# Antibody substitutions at the surface of an AIM24 family protein

The binder covered a patch of strands and loops on an AIM24 family protein from Actinomycetes, where acidic side chains lay among small hydrophobic ones. All structures and outcomes described here were computed rather than measured.

Target sequence: MRFLVRADRDMTVVFEPTAEEVSLKPGETLTVEWFAEKTDGMVSLEEGDLVVSAPSGGYSRVWGSDGAEIYVGPDSGDDAR

Starting antibody Fv: VH: QVQLKESGPGLVAPSQSLSITCTVSGFSLTDYAVNWVRQPPGKGLEWLGMILILGSTFYNSALKSRLSISKDNSKSQVFLKMNSLHTDDTARYYCARQSTEGQDYWGQGTTLTVSS VL: DIQMTQSPASLSASVGETVTITCRASGNVYDNLAWYQQKQGKSPQLLVYYSDKLADGVPSRFSGSGSGTQYSLKINSLQPEDFGSYYCQHDYNLRKTFGGGTKLEIK

Backbone model:
């Protein structure tokens, strides 16, 4: 599953389960893709943060507006390779 | 040398609020998350919450309504606040650095007694 | 929150014996499980992370294993310095619950 997160203000996106934070400025986007067998992924608001929770046993890969991959855990970024 | 040190009031009356300060050295709060953990006398460890590098906070669901964690990166300090204290909040309170492996460095802890 | 059930609550063993402590999670933690040692009057210390990886400086007589919801800590050839309490903790998500602990007494 693949979706965008678009900021209209300064905001922080927190990725679960890895606890990685990504800051966004107004107008910036993240492309998020979930890699999982299950479909129980979740997006929630907690204390003003957007929390993106990968489906159980799965993980997230994330790209910025420029198409560069952003590290959000050991299964993402250059370290995932 | 990585160190964490908790300081708090020691003795507090029921219904009052707790404030404990964790002062860190040998690392930056801009590089590591910090956890709070407590241990009642003769009992096990209870995770209370954590503050992440950019300031996001997460709490033990059972205690969330009474807890607040904050930090001051420039002072190398993390703060735990707990409201509406009960006698069963009597415990040793620890702060611990979060690494990719787990809580790799712990403070010595500070004892809080909640008593009339 | 994922609950961690640890057993036994207490254990007595002699120096040189092998002991095993177990931890059961109420949901899959996908090997994101750590073990901590706490000697009497001291702070906890990380022993094992990611189910089976030893933290730096931990003797090889300690080993972790398990998957899914069932995890174990094994201590081979028990030494006098190994007595104390042991705790499992999951590190799967943003709420990192501990097991109830195991008090290990050398006898």
């Amino acid at each position: 599953m693949r979706f965008l997160v678009r900021a209209d203000r300064d905001m922080t996106v927190v990725f679960e389960p890895t606890a990685e934070e990504v800051s966004l400025k107004p107008g910036e986007t993240l492309t998020v893709e979930w890699f999982a067998e299950k479909t129980d992924g979740m997006v929630s608001l907690e204390e003003g943060d957007l929390v993106v929770s990968a489906p159980s046993g799965g993980y997230s890969r994330v790209w910025g507006s420029d198409g560069a991959e952003i590290y959000v855990g050991p299964d993402s970024g250059d370290d995932a390779r | 040398q990585v160190q964490l040190k908790e300081s708090g009031p020691g003795l507090v009356a029921p219904s009052q609020s707790l404030s404990i300060t964790c002062t860190v050295s040998g690392f930056s709060l801009t590089d590591y998350a910090v956890n709070w953990v407590r241990q009642p006398p003769g009992k096990g460890l209870e995770w209370l919450g954590m503050i992440l590098i950019l300031g996001s906070t997460f709490y033990n669901s059972a205690l969330k309504s009474r807890l607040s964690i904050s930090k001051d990166n420039s002072k190398s300090q993390v703060f735990l606040k707990m409201n509406s204290l009960h006698t069963d909040d009597t415990a040793r309170y620890y702060c611990a650095r979060q690494s990719t492996e787990g809580q790799d460095y712990w403070g010595q802890g500070t004892t809080l007694t909640v008593s009339s | 929150d994922i609950q961690m059930t640890q057993s036994p609550a207490s254990l007595s063993a002699s120096v040189g014996e092998t002991v095993t402590i177990t931890c059961r999670a109420s949901g899959n933690v996908y090997d994101n499980l750590a073990w901590y040692q706490q000697k009497q009057g001291k702070s906890p210390q990380l022993l094992v992370y990611y189910s089976d990886k030893l933290a730096d400086g931990v003797p090889s007589r300690f080993s972790g294993s398990g998957s899914g919801t069932q995890y174990s800590l094994k201590i081979n050839s028990l030494q006098p310095e190994d007595f104390g309490s042991y705790y499992c903790q999951h590190d799967y998500n943003l709420r990192k619950t501990f097991g109830g602990g195991t008090k290990l007494e050398i006898k």

Numbering is sequential along each chain. Binder residues are marked HC (heavy chain) or LC (light chain), and unmarked residues belong to the target. Each mutant was compared with the parent, meaning the best design up to that point.

## CDR-H2 and the light-chain loops

For HC I53K + HC T100S + LC L94V, the predicted outcome was a gain of affinity, and this mutant became the parent. In CDR-H2, HC Lys53 kept the isoleucine's backbone hydrogen bond to Glu21 and added a salt bridge to Glu20. In CDR-L3, LC Val94 still packed against Glu16 and Ala19 but lost the leucine's Val14 contact and backbone bond to Glu16. HC position 100, in CDR-H3, made no steady contact with either side chain. The new charge pair was a plausible source of the gain, though it was not tested alone.

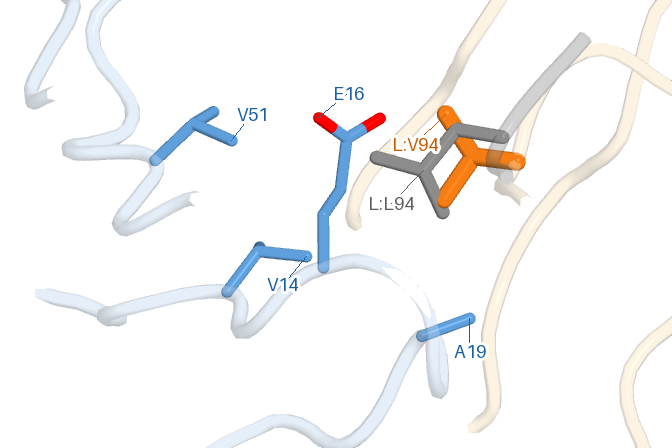
LC L94V near Val14, Glu16, Ala19 and Val51, with the old side chain gray, the new one orange and target residues blue. Only one of the repeated predictions is pictured each time, with dashes for its possible hydrogen bonds; a bond that most other predictions lack is treated as absent in the text.

When HC L54G + LC Y30L + LC R95F was examined, predicted binding was greatly diminished. In the parent, HC Leu54 lay against Glu21, LC Tyr30 of CDR-L1 touched Gly57, and LC Arg95 formed a salt bridge with Glu46. The mutant could not be placed on the target with confidence, so its contacts were unknown and no single substitution could be blamed.

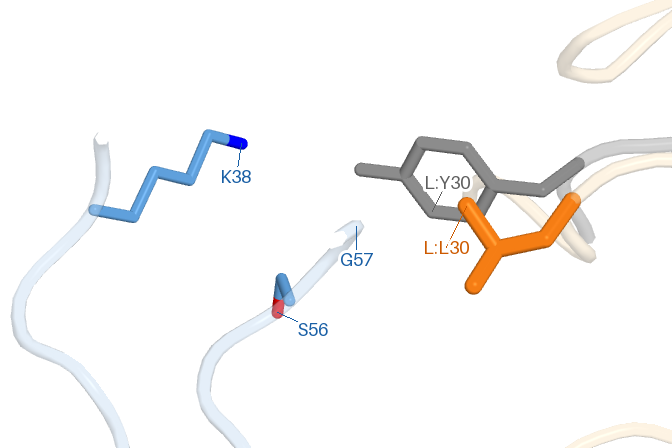
LC Y30L, overlaid on the parent's pose, near Lys38, Ser56 and Gly57.

## The light chain between Glu16 and Ser56

Modelling placed LC K96R above the parent, and it was carried forward. The lysine had made no steady contact, whereas LC Arg96 formed a salt bridge with Glu16, probably helped by the reach of its broad guanidinium group. The pose also shifted: HC Phe58 moved from Val51 onto Glu46 and Glu47, and HC Leu52 from Ala19 onto Val14.

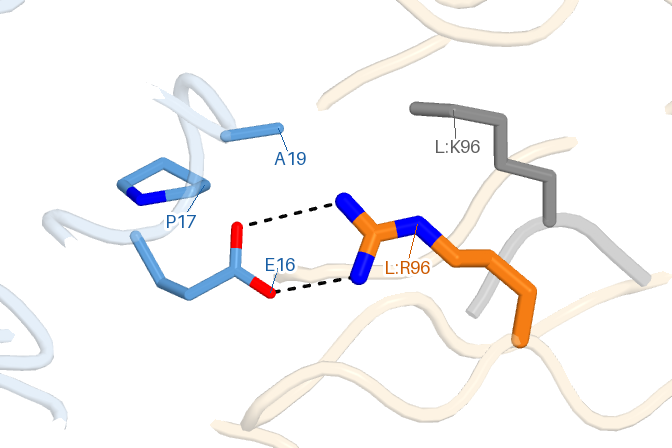
LC K96R near Glu16, Pro17 and Ala19.

LC Y30A gave a predicted gain of affinity and was retained. The tyrosine had rested on Asp40 and Ser56, and the alanine touched only Ser56. However, LC Asn28 gained a hydrogen bond to Asp40, while LC Asp31 reached Ser56 and the Gly57 backbone. Removing the ring apparently let the rest of CDR-L1 settle closer.

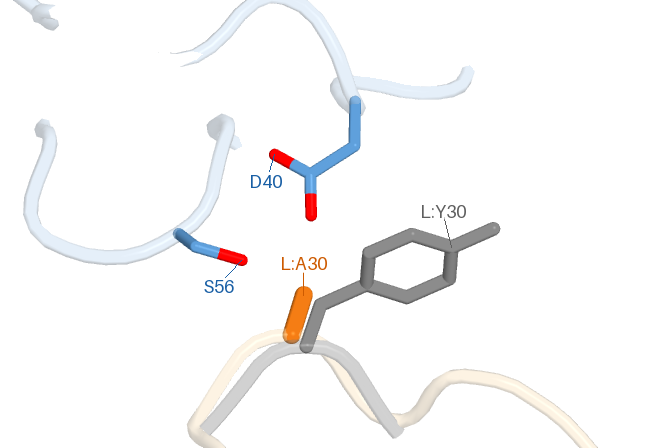
LC Y30A near Asp40 and Ser56.

With HC L54K + HC S100D + LC Y92F, predicted binding was greatly diminished. Local contacts persisted: HC Lys54 with Glu21, HC Asp100 with Thr18 and Pro74, and LC Phe92 with Met42 and Ser53, where it added a backbone bond. Elsewhere, hydrogen bonds from HC Ser56 to Asp49 and from LC Tyr50 to Gly57 disappeared. An added carboxylate may have been unwelcome near this acidic surface, but the contacts did not explain so large a loss.

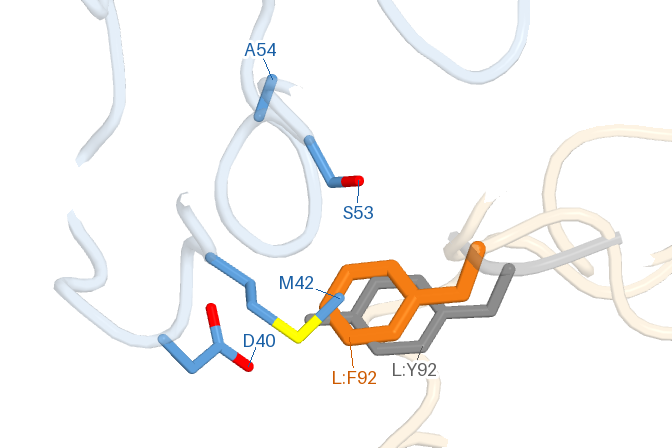
LC Y92F near Asp40, Met42, Ser53 and Ala54.

HC G55Y + LC N93H + LC R96H was computed to fall far below the parent. LC Asn93 had hydrogen-bonded to Ser44 and Glu46, whereas the histidine kept only the packing on Met42. LC His96, probably uncharged, replaced the Glu16 salt bridge with a hydrogen bond. HC position 55 merely grazed Glu21 before and after, which pointed to the weakened CDR-L3 polar network as the likelier cause.

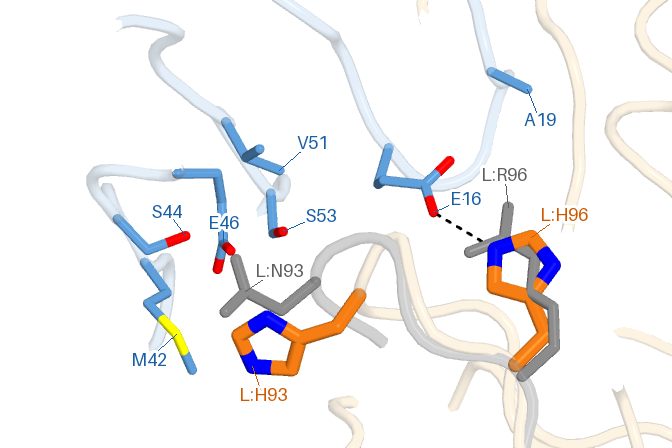
LC N93H + LC R96H near Glu16, Met42, Ser44 and Glu46.

## The strands around Glu46 and Asp49

For HC S56T, the prediction was essentially no change in affinity, and the parent was kept. Threonine preserved the side-chain hydrogen bond to Glu21 but lost the serine's backbone bond to that residue and its bond to Asp49. The hydroxyl contact with Glu21 appeared sufficient here.

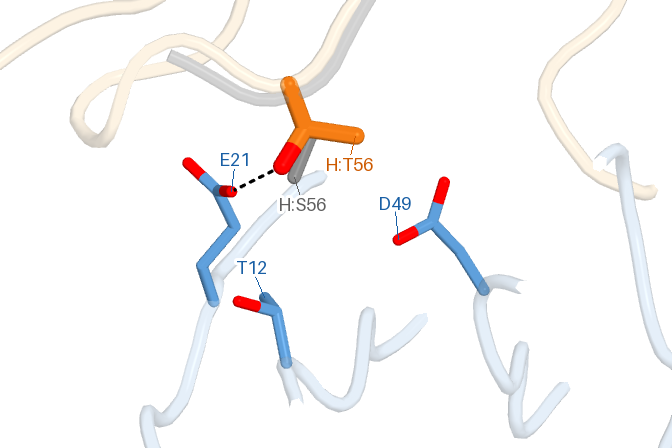
HC S56T near Thr12, Glu21 and Asp49.

In HC T57S + HC F58I, predicted binding was diminished. HC position 57 only brushed Glu47 in either form. HC Phe58 had spanned Val14, Glu46, Glu47 and Asp49, but isoleucine reached only the glutamates. HC Leu52 also left Val14, and HC Ser56 lost its bonds to Glu21. A flat ring probably covered these strands better than a branched chain.

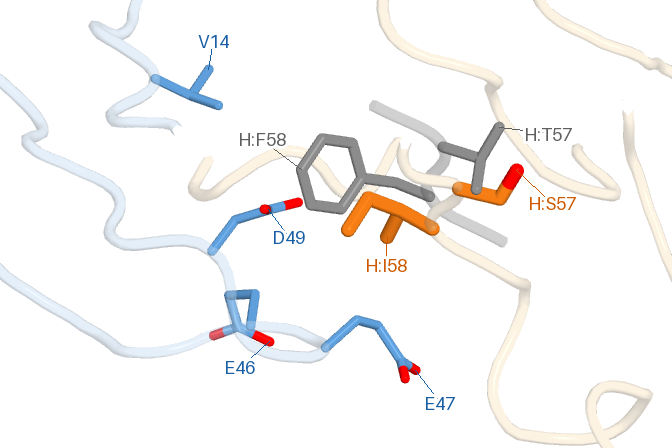
HC T57S + HC F58I near Val14, Glu46, Glu47 and Asp49.

Modelling put LC A30Y + LC V94K far below the parent. The restored tyrosine lay on Asp40 and Met42 instead of Ser56. LC Val94 had packed against Glu16, Glu46 and Val51; lysine kept the latter contacts with Glu46 and Val51 and formed a salt bridge with Asp49, while HC Ser56 lost its Asp49 bond and its backbone bond to Glu21. Tyrosine had already been disfavored at LC position 30, and the lysine may have crowded a partly hydrophobic site. A new salt bridge thus did not guarantee improvement.

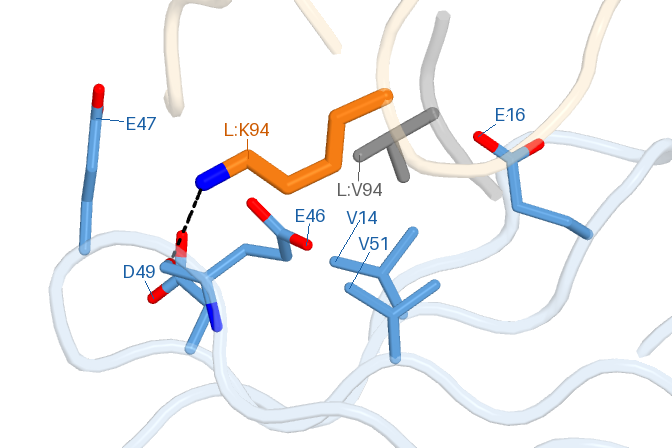
LC V94K near Val14, Glu46, Asp49 and Val51.

The predicted outcome of LC R95E was a loss of affinity. Arginine had formed salt bridges with Glu46 and Glu47, whereas glutamate made no steady contact. The reversal presumably turned attraction into repulsion, which new light-chain packing on Pro17 did not offset.

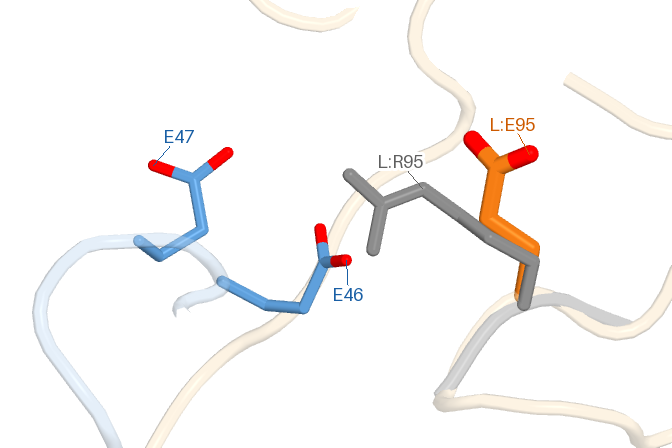
LC R95E near Glu46 and Glu47.

With HC F58Y + LC D91L, predicted binding was enhanced, and the mutant became the parent. HC Tyr58 kept the ring against Val14 and Glu47, left Glu46, and hydrogen-bonded to Asp49 as HC Ser56 let go of it. LC Leu91, like the aspartate, scarcely reached the target, but it removed a negative charge near Glu16. LC Asn93 also gained a backbone bond to Glu16. Either substitution could have contributed.

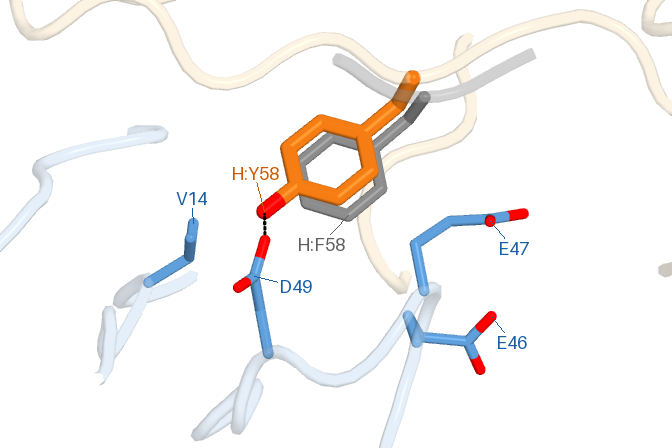
HC F58Y near Val14, Glu46, Glu47 and Asp49.

## Pro17 and the margins of the interface

LC N32F was modelled as roughly level with the parent and was not retained. The ring extended the asparagine's Pro17 contact to Glu16 and Ala54, but LC Asn93 lost its backbone bond to Glu16. These effects may have cancelled.

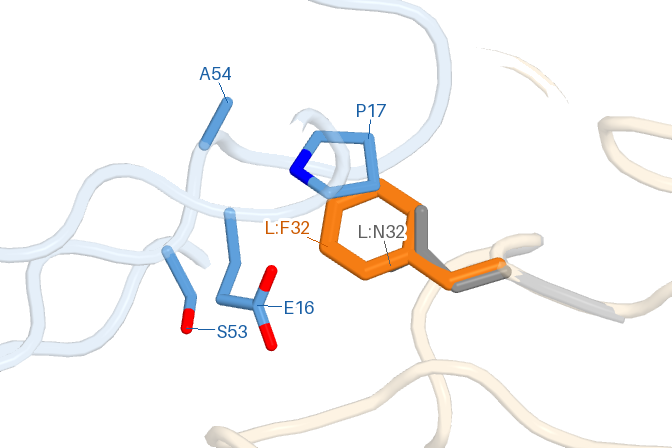
LC N32F near Glu16, Pro17, Ser53 and Ala54.

LC D31N + LC R96Y gave a predicted loss of affinity. LC Asn31 loosened the aspartate's contact with Ser56, and LC Tyr96 offered Glu16 a hydrogen bond in place of a salt bridge. Together with the histidine mutant, this suggested that Glu16 preferred a charged partner, although neither replacement was tested alone.

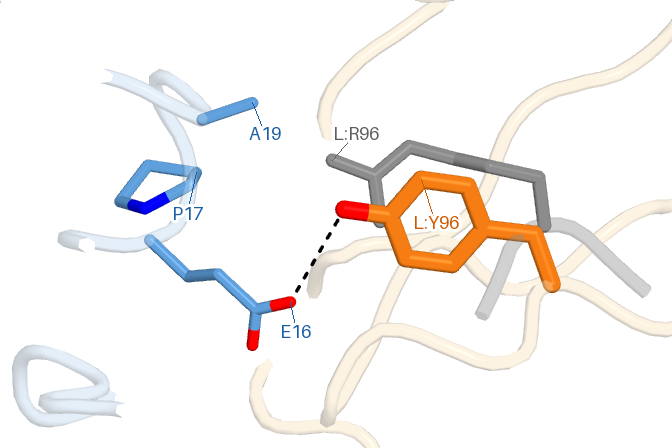
LC R96Y near Glu16, Pro17 and Ala19.

For LC Y50R + LC L91Y, predicted binding was largely unaffected, and the parent stood. In CDR-L2, LC Arg50 kept the tyrosine's bond to the Gly58 backbone but lost its contacts with Gly57. LC Tyr91 packed on Pro17, which leucine had only grazed, while LC Asn93 lost its backbone bond to Glu16. Gains and losses seemed to balance.

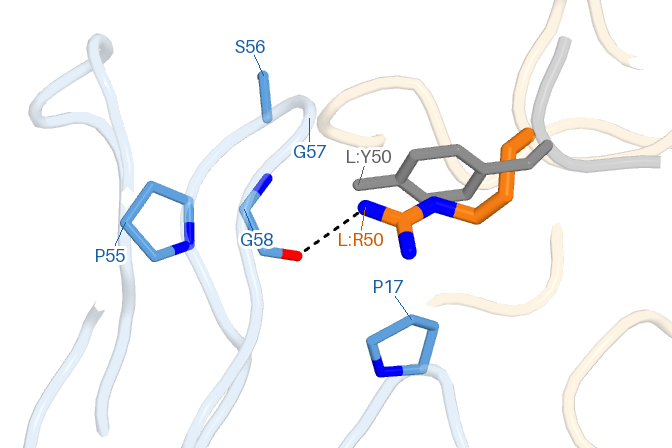
LC Y50R near Pro55, Ser56, Gly57 and Gly58.

Modelling placed HC G55R about level with the parent, which was kept. Like glycine, the arginine hardly touched Glu21. A positive charge without a close partner apparently added little, even on an acidic target.

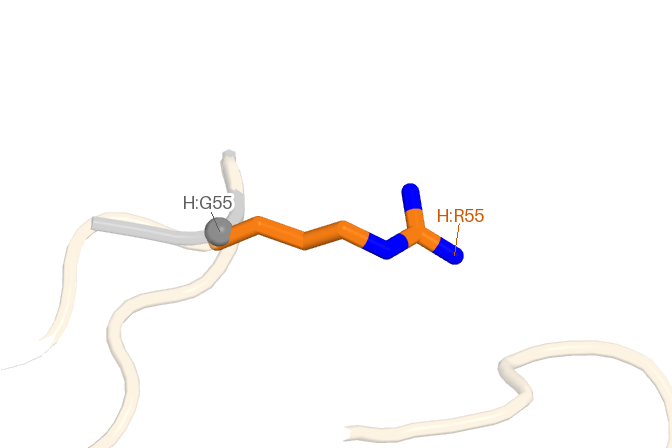
HC G55R, with no target residue close enough to be drawn.

The prediction for LC Y92F + LC N93T + LC V94A was a loss of affinity. LC Phe92 kept the packing on Met42 and Ser53, adding Gly41 and a backbone bond to Ser53. However, LC Thr93 lost the asparagine's bonds to Glu16, Ser44 and Glu46. LC Ala94 gave up the valine's packing on Val14, Glu46 and Val51, and its backbone bond moved from Glu16 to Glu46. The shorter side chains probably left this area poorly filled.

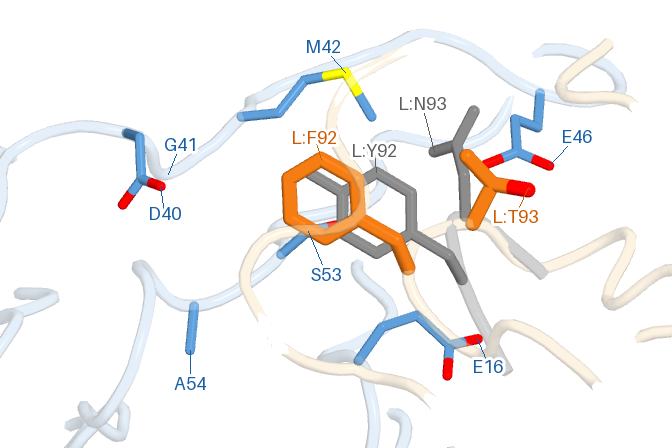
LC Y92F + LC N93T near Glu16, Met42, Glu46 and Ser53.

## The complex as a whole

The best design carried HC I53K + HC F58Y + HC T100S and LC Y30A + LC D91L + LC L94V + LC K96R. It was predicted to bind far better than the starting Fv, with a confidently modelled interface.

Final Fv: VH: QVQLKESGPGLVAPSQSLSITCTVSGFSLTDYAVNWVRQPPGKGLEWLGMILKLGSTYYNSALKSRLSISKDNSKSQVFLKMNSLHTDDTARYYCARQSSEGQDYWGQGTTLTVSS VL: DIQMTQSPASLSASVGETVTITCRASGNVADNLAWYQQKQGKSPQLLVYYSDKLADGVPSRFSGSGSGTQYSLKINSLQPEDFGSYYCQHLYNVRRTFGGGTKLEIK

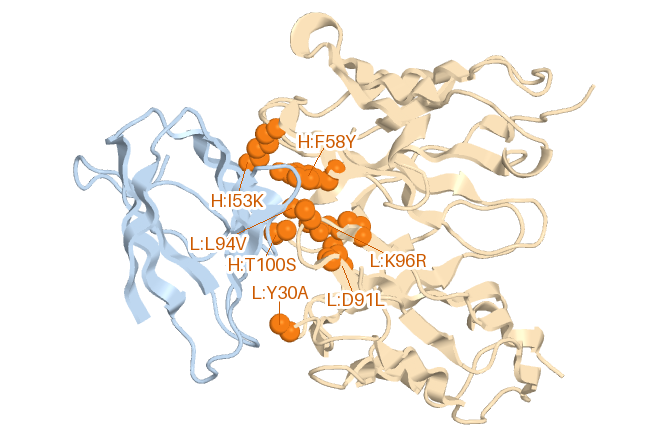
The final complex, with the target pale blue, the binder pale orange and side chains that differ from the start as orange spheres.

## What the target wants from a binder

The predictions favored positive side chains placed directly against target glutamates. The clearest cases were LC Arg96 at Glu16 and LC Arg95 at Glu46. HC Lys53 at Glu20 fitted the same pattern, as did the unchanged framework residue HC Lys64 at Glu47.

Between these charges, the favored designs had an aromatic ring at HC position 58, with tyrosine able to reach Asp49, and a compact hydrophobic side chain at LC position 94 over Val14 and Val51. They also kept LC Asn93 bonded to Ser44 and Glu46, LC Tyr92 on Met42 and Ser53, and the CDR-H2 backbone and a hydroxyl at HC position 56 against Glu21. Alanine was preferred to tyrosine at LC position 30.

The predictions argued against an acid at LC position 95. Less certainly, because the substitutions came in groups, they disfavored neutral residues at LC position 96, replacement of LC Asn93 or HC Leu54, and lysine or alanine at LC position 94. Extra bulk or charge at the margins brought no predicted benefit.